# Editing a minibinder against a GrpB family protein

The target was a GrpB family protein from an unclassified Glutamicibacter.

Target sequence: MPSEWFDKPGGEPVELYESDPLWPLIAAEWTNRIQSNILPTLARVEHVGSTSIPGLIAKPVLDLQIAVPDLNDEAAYRTGLESLGLVLRQREPDHRFFRPPAGEPRLVHVHVCEQ

Starting binder: MTEEEILEKHLKKLFENPDKMSNMQVTTQALVIFAIISMIPTKKNAKKYKKDLKKVKKILKKYKKMSKSELKYYLNRIDEIIEELDELLQ

Predicted complex (target, then binder):
Amino acid sequence: MPSEWFDKPGGEPVELYESDPLWPLIAAEWTNRIQSNILPTLARVEHVGSTSIPGLIAKPVLDLQIAVPDLNDEAAYRTGLESLGLVLRQREPDHRFFRPPAGEPRLVHVHVCEQ
Amino acid sequence: MTEEEILEKHLKKLFENPDKMSNMQVTTQALVIFAIISMIPTKKNAKKYKKDLKKVKKILKKYKKMSKSELKYYLNRIDEIIEELDELLQ
């Protein structure tokens, strides 16, 4: 399956910030919410990307990687992620990309991949 | 801006008019508040943070755009943080 985008890529100002010790803590709250409440038996959740690297200048976006047993079984994870206010924005053969819709705080990006 | 100043900004936003906020806006504020309070508690500020969290709890209980499962998650998380603050106060 070729890459599909369901909205325009980007659409936010790109600005780099000094590393913030709050980034891993906020990511941990999101990870716990997903892992313990939304997808408790289905998935493993990890904070990834540049905000997960201490000391690294980064765009202030928390990238969460969610590993599921079967990426093509979207029903298993999509409804749960949508219940958080996230929307499927890109589908690729080995990846699904979720983020908040326009007009909402876009602090978190979610990347679903196969285990 | 200090972590305490950031906390006060997020508390003020949540306290002013949560009924006009979307679910994502309310839950984002709550999760940031939890993260900050978990990072910086001392005996000196623990009583204040406990009071702040009790107020957040009341607001979330009245918030109409949250499912019962979501509310239970946040209330349990608040109780966990309050227990940690209580340990500092002993």

Every structure and binding effect described here was predicted by computation, and none was measured.

## Around the target's Leu22

The first step was E3K, in helix 1 of the binder, where Glu3 only grazed the target's Pro21. The edit was predicted to favor binding and gave us a new reference, the design on which subsequent edits were built and judged. Lys3 formed a salt bridge with the target's Asp20 and lay against Leu22. Replacing a negative charge near an aspartate with a positive one probably helped, although contacts also shifted elsewhere.

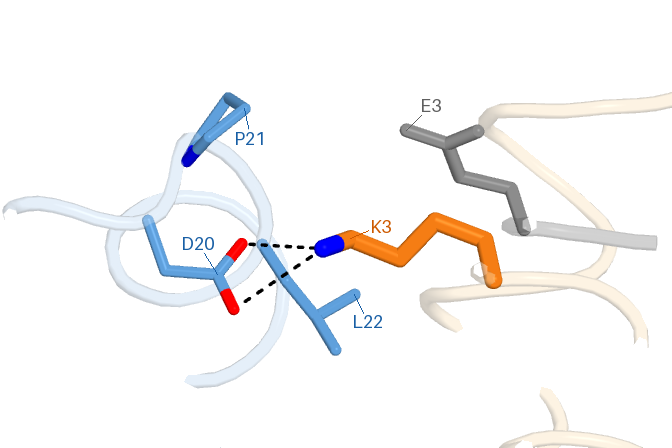
E3K beside the target's Asp20, Pro21 and Leu22, with the old side chain gray, the new one orange and target residues blue. The close-ups each come from a single predicted structure, whose polar contacts are dashed; the text follows the consensus of the predictions, so the two can differ.

The next step combined V32I and M39Y. Val32, in helix 2, had little contact with the target's Ile26, while Met39, in the following loop, rested on Pro21, Leu22 and Leu25. The pair made the modelled binder stickier, and both edits entered the reference. Ile32 reached the target's Ile26 and Leu107, and Tyr39 kept the methionine's three partners. Larger side chains may have covered this nonpolar surface more fully, but neither edit could be credited alone.

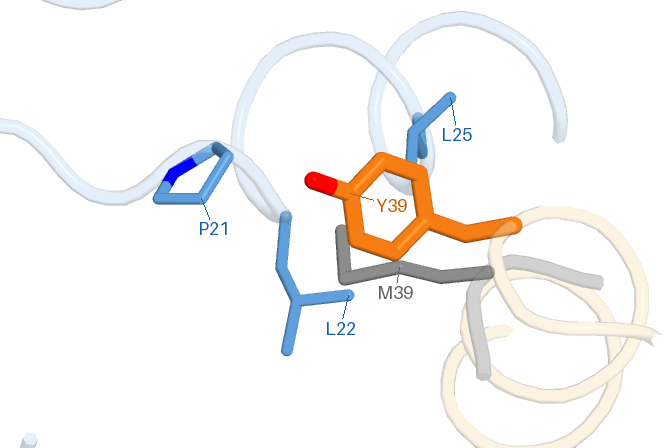
M39Y with the target's Pro21, Leu22 and Leu25.

## Along the binder's helices 2 and 4

Q25M and S38Y came together in helix 2. Gln25 lay on the target's Pro105, and Ser38 just brushed Glu29. The predicted verdict was much worse binding, and the reference stayed. The variant had no reliable placement on the target, so I could not tell whether the lost amide, the added ring or both were responsible.

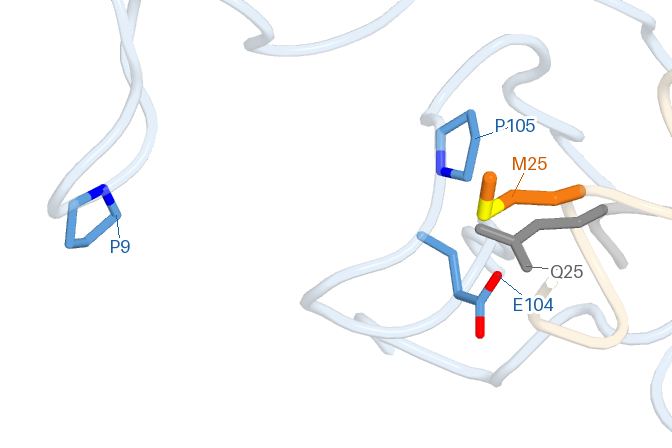
Q25M near the target's Pro9, Glu104 and Pro105.

Y73W enlarged a ring in helix 4 that lay across the target's Asn32 and Arg33 and hydrogen-bonded to the Arg33 backbone. The predicted association deteriorated, so Tyr73 remained. Tryptophan still covered both residues but traded the backbone bond for one to the target's Ser36. The tyrosine's shape and hydroxyl presumably suited this stretch of helix better.

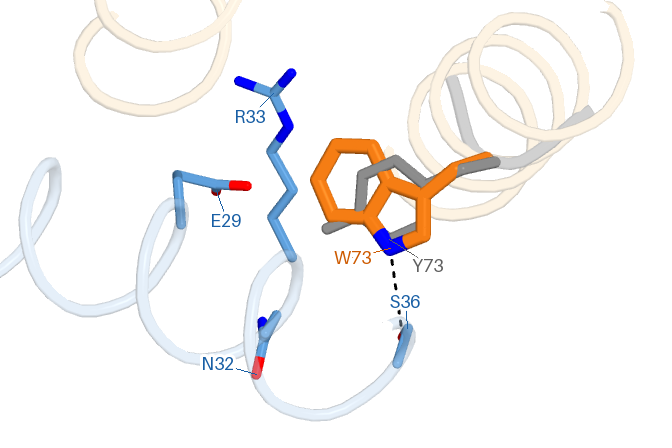
Y73W with the target's Glu29, Asn32, Arg33 and Ser36.

F34R replaced a helix 2 phenylalanine that leaned on the target's Glu29. With this edit the binder was expected to bind far worse, and it was dropped. No convincing complex emerged. An arginine beside a glutamate looks attractive, but the ring may have supplied packing that a flexible, charged chain could not.

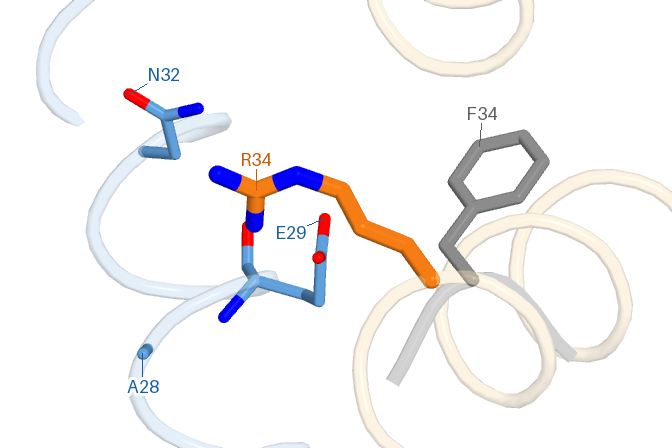
F34R, superimposed on the reference pose, near the target's Ala28, Glu29 and Asn32.

Q25R returned to the glutamine on the target's Pro105. The model suggested lower affinity than before, and Gln25 was kept. Yet arginine retained the proline contact and added a salt bridge to the target's Glu104 and a hydrogen bond to the Gly103 backbone. These contacts did not explain the loss.

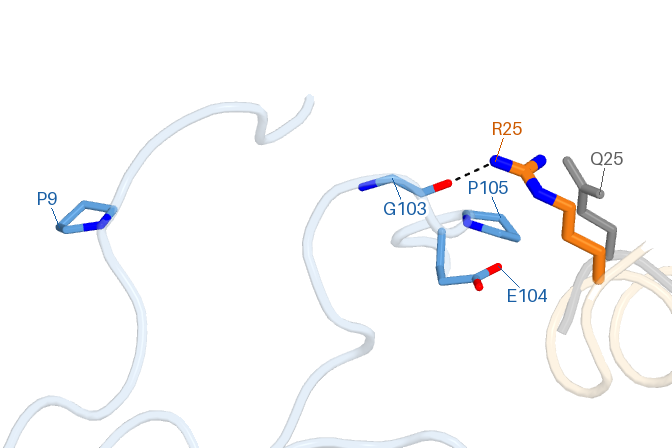
Q25R with the target's Pro9, Gly103, Glu104 and Pro105.

F34V put a small, branched residue in place of the ring against the target's Glu29. It disfavored binding in the prediction and was set aside. Valine still touched Glu29, and the binder's Leu31 and Tyr73 gained contacts, but its Met24 lost the target's Trp30 and its Ile32 lost Ile26. Taken with F34R, this suggested that the bulky ring helped seat helix 2.

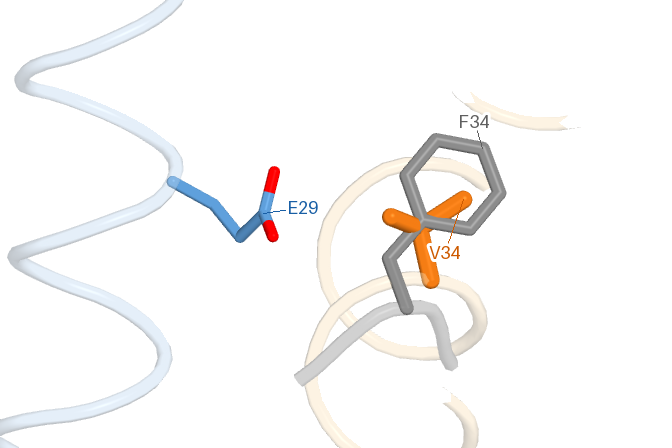
F34V beside the target's Glu29.

M24E and Q25E made the start of helix 2 acidic. Met24 nestled among the target's Trp30, Gly85, Pro100, Glu104 and Pro105, with Gln25 also on Pro105. The modelled binder became far less sticky, and neither edit was kept. It had no dependable pose. Burying a carboxylate in a largely nonpolar pocket would be costly, and Glu104 could repel both new charges, though the step did not separate their effects.

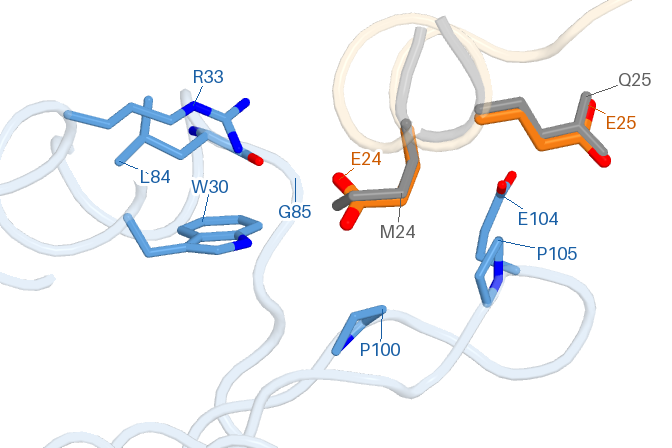
M24E and Q25E with the target's Trp30, Arg33, Leu84, Gly85, Pro100, Glu104 and Pro105.

E70Q removed a charge from helix 4, where Glu70 made only marginal contact with the target's Arg33 in this reference. Predicted binding worsened sharply, and Glu70 stayed. The variant could not be placed with confidence. Glu70 had formed a salt bridge with Arg33 in the starting design, so its charge probably mattered more than the marginal contact implied.

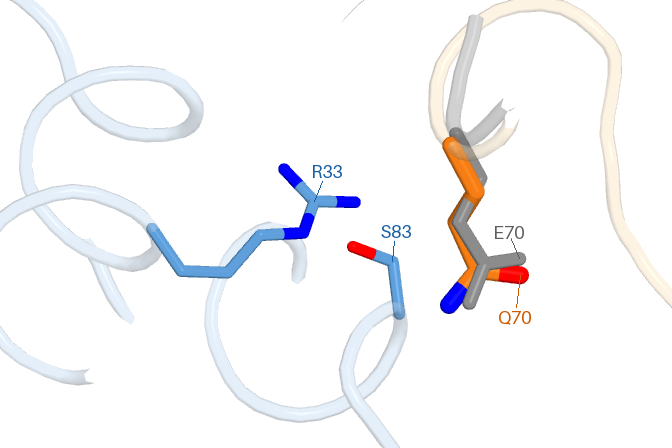
E70Q, superimposed on the reference pose, near the target's Arg33 and Ser83.

A35H changed a helix 2 alanine tucked against the target's Leu25 and Ile26. The computed association deteriorated severely, leaving the reference as it was. There was no trustworthy complex to inspect, but a polar ring was probably too large for the space a methyl group had filled.

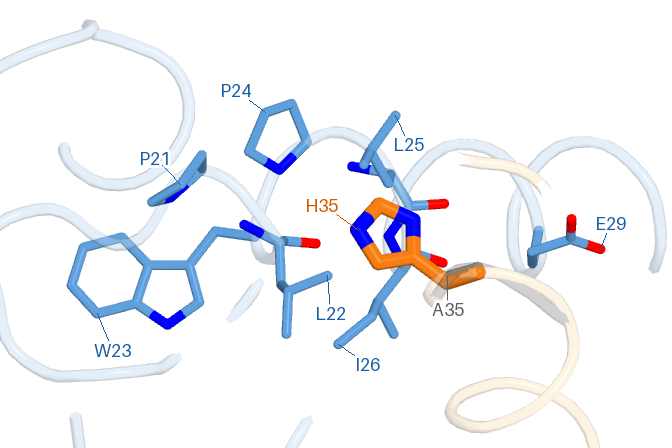
A35H, superimposed on the reference pose, with the target's Pro21 through Ile26 and Glu29.

## The Leu22 and Arg33 sides of the target

K3R altered the helix 1 lysine, which by now had no persistent contact with the target. With arginine there, the binder was expected to bind worse, so Lys3 stayed. Arg3 found no lasting partner either. The contacts left the difference unexplained, and positive charge alone was evidently not the whole story.

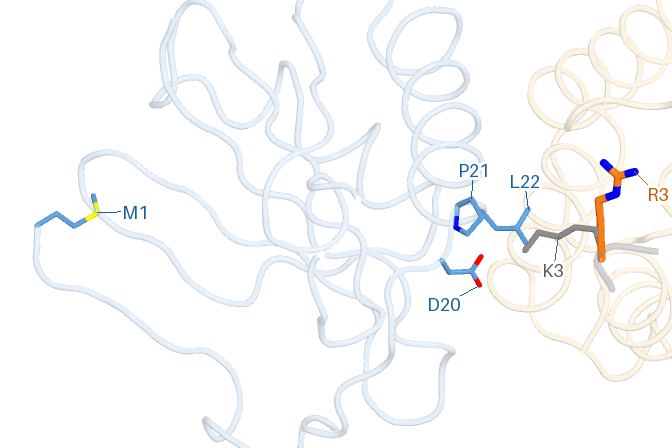
K3R near the target's Met1, Asp20, Pro21 and Leu22.

Y74F removed the hydroxyl from a helix 4 ring lying against the target's Arg33. The model suggested higher affinity than before, and this became the reference. Phe74 kept the same contact. An aromatic face suits an arginine side chain, and the hydroxyl, no longer making the hydrogen bond it had at the start, may have cost more to shield from water than it returned.

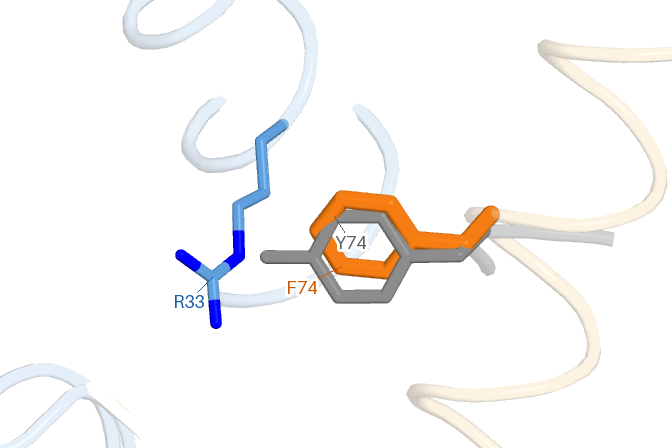
Y74F beside the target's Arg33.

Y39W enlarged the loop residue covering the target's Pro21, Leu22 and Leu25. Its predicted influence on binding was about neutral, and Tyr39 was retained. Tryptophan touched the same three residues, so the patch seemed to accept either ring without rewarding the extra area.

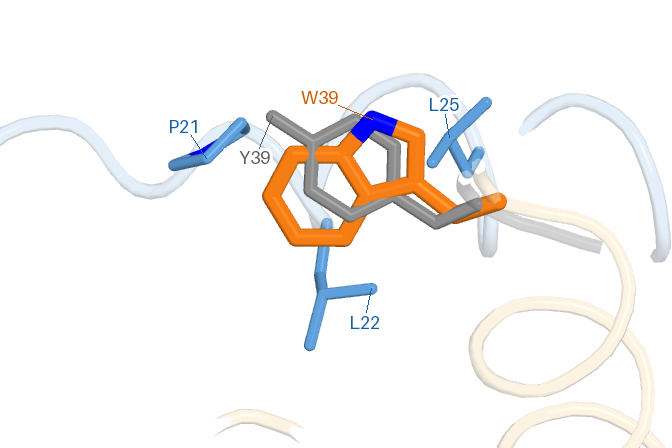
Y39W with the target's Pro21, Leu22 and Leu25.

F74D exchanged the ring on the target's Arg33 for a short acid. It left the modelled binder much less sticky and was discarded. Asp74 did form a salt bridge with Arg33, and the binder's Lys3, Thr27 and Glu70 gained contacts. I inferred that these could not replace the broad aromatic surface against the arginine.

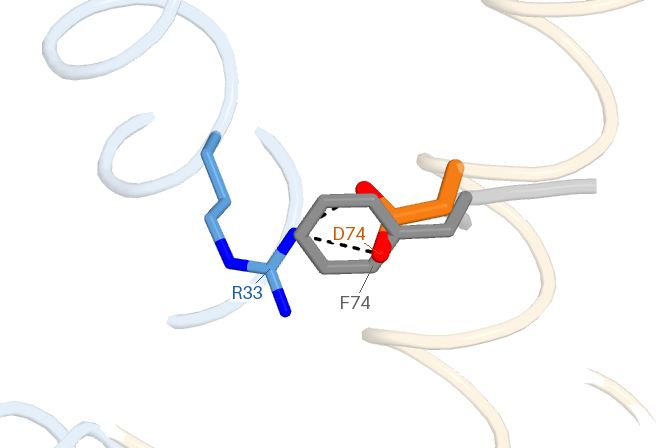
F74D beside the target's Arg33.

T27I changed a helix 2 threonine that also touched the target's Arg33. Predicted binding held roughly steady, and the reference was unchanged. Ile27 kept that contact, while the binder's Thr28 gained the target's Pro105 and Phe74 lost Arg33. The gain and loss may have offset each other.

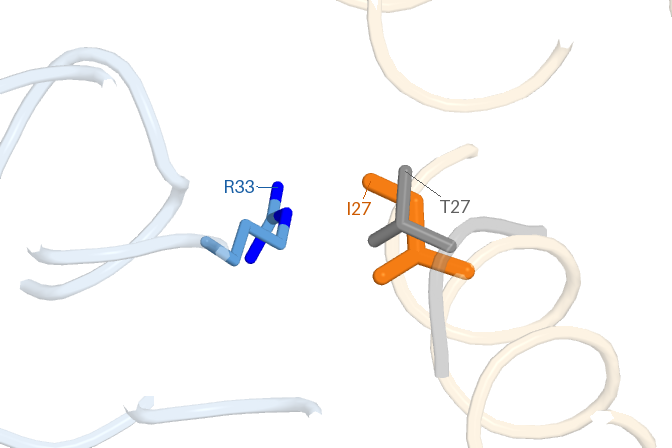
T27I beside the target's Arg33.

## Across the target's helical face

I32L and F74L placed leucine at two sites, where Ile32 met the target's Ile26 and Leu107 and Phe74 met Arg33. The predicted association deteriorated greatly, and both edits were dropped. Leu32 kept Ile26 but exchanged Leu107 for the target's Phe6, while Leu74 had no stable contact. The binder's Lys3 regained Asp20 and Leu22. Losing the ring at 74 would fit the F74D result, but I32L might also have contributed.

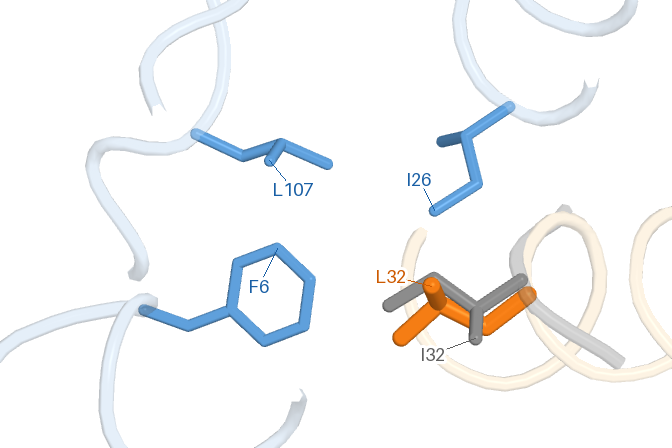
I32L with the target's Phe6, Ile26 and Leu107.

S22K was paired with F34R. Ser22, in the loop before helix 2, hydrogen-bonded to the target's Glu104, and Phe34 leaned on Glu29. This binder was expected to bind far worse, and the reference stood. No credible pose was found. Since F34R alone had done similar damage, the step said little about Lys22.

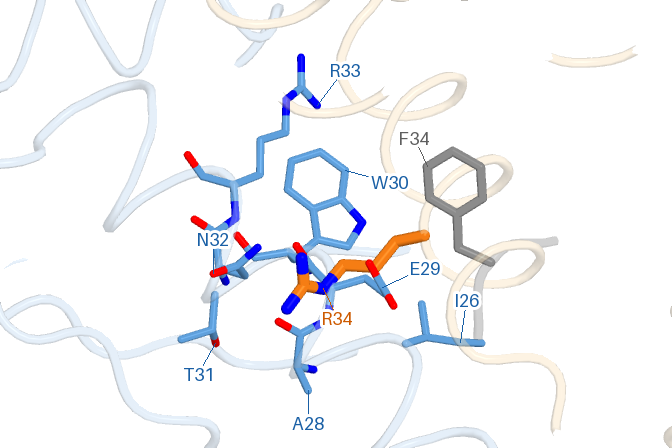
F34R, superimposed on the reference pose, with the target's Ile26 and Ala28 through Arg33.

I36A trimmed a helix 2 side chain resting on the target's Leu22. The model left affinity about where it was, and Ile36 stayed. Alanine scarcely reached Leu22, but the binder's Ile6 now touched it and may have compensated.

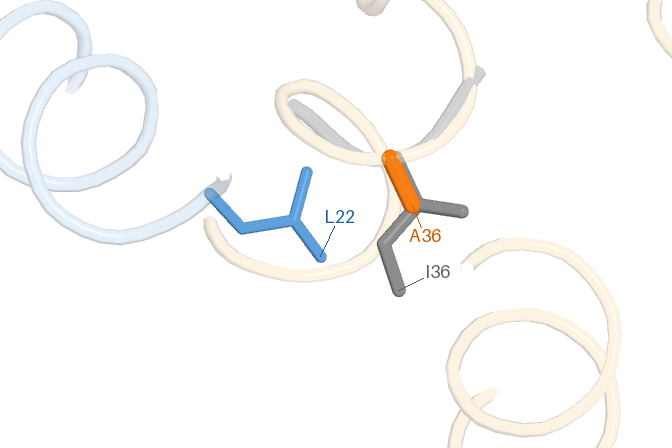
I36A beside the target's Leu22.

R77I replaced the helix 4 arginine that formed a salt bridge with the target's Glu29. The edit was predicted to disfavor binding strongly and was not kept. The variant had no reliable binding position, plausibly because isoleucine left that glutamate beside a nonpolar group with no balancing charge.

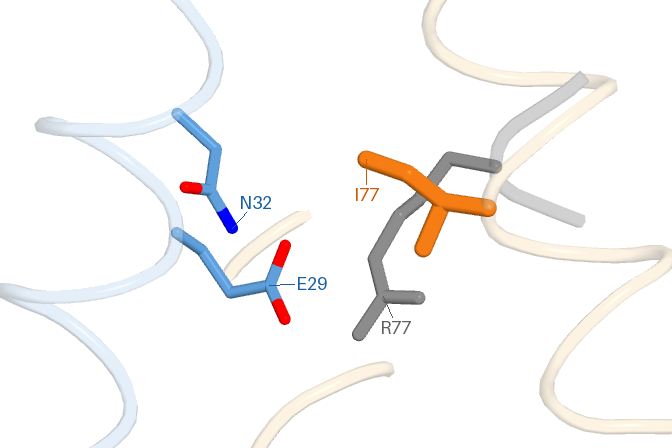
R77I near the target's Glu29 and Asn32.

## The whole interface

The best design carried E3K, V32I, M39Y and Y74F. It was predicted to bind far better than the start, with a confidently modelled interface.

Final binder: MTKEEILEKHLKKLFENPDKMSNMQVTTQALIIFAIISYIPTKKNAKKYKKDLKKVKKILKKYKKMSKSELKYFLNRIDEIIEELDELLQ

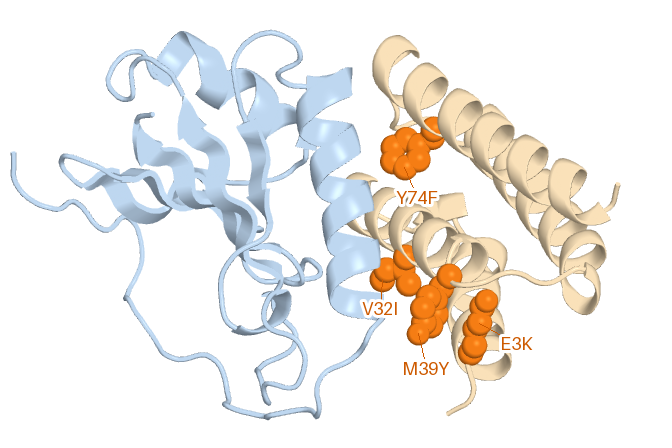
The final complex, with the target pale blue, the binder pale orange and side chains that differ from the start as orange spheres.

The predictions favored nonpolar packing along the binder's helix 2 and the following loop: Met24 by the target's Trp30, Leu31 against Glu29 and Trp30, Ile32 on Ile26 and Leu107, and tyrosine or tryptophan at 39 over Pro21, Leu22 and Leu25. Binder position 34 preferred its phenylalanine and position 35 its small alanine, while 27 and 36 tolerated the changes tried. At the edges, lysine did best at 3, and glutamine did better than arginine at 25.

On helix 4, the predictions favored Glu70 and Phe74 against the target's Arg33, Tyr73 across Asn32 and Arg33, and Arg77 opposite Glu29. They argued against neutralizing binder positions 70 or 77, crowding 35, making 24 and 25 acidic together, or giving up the rings at 34 and 74, even for a charge complementary to the nearby target residue.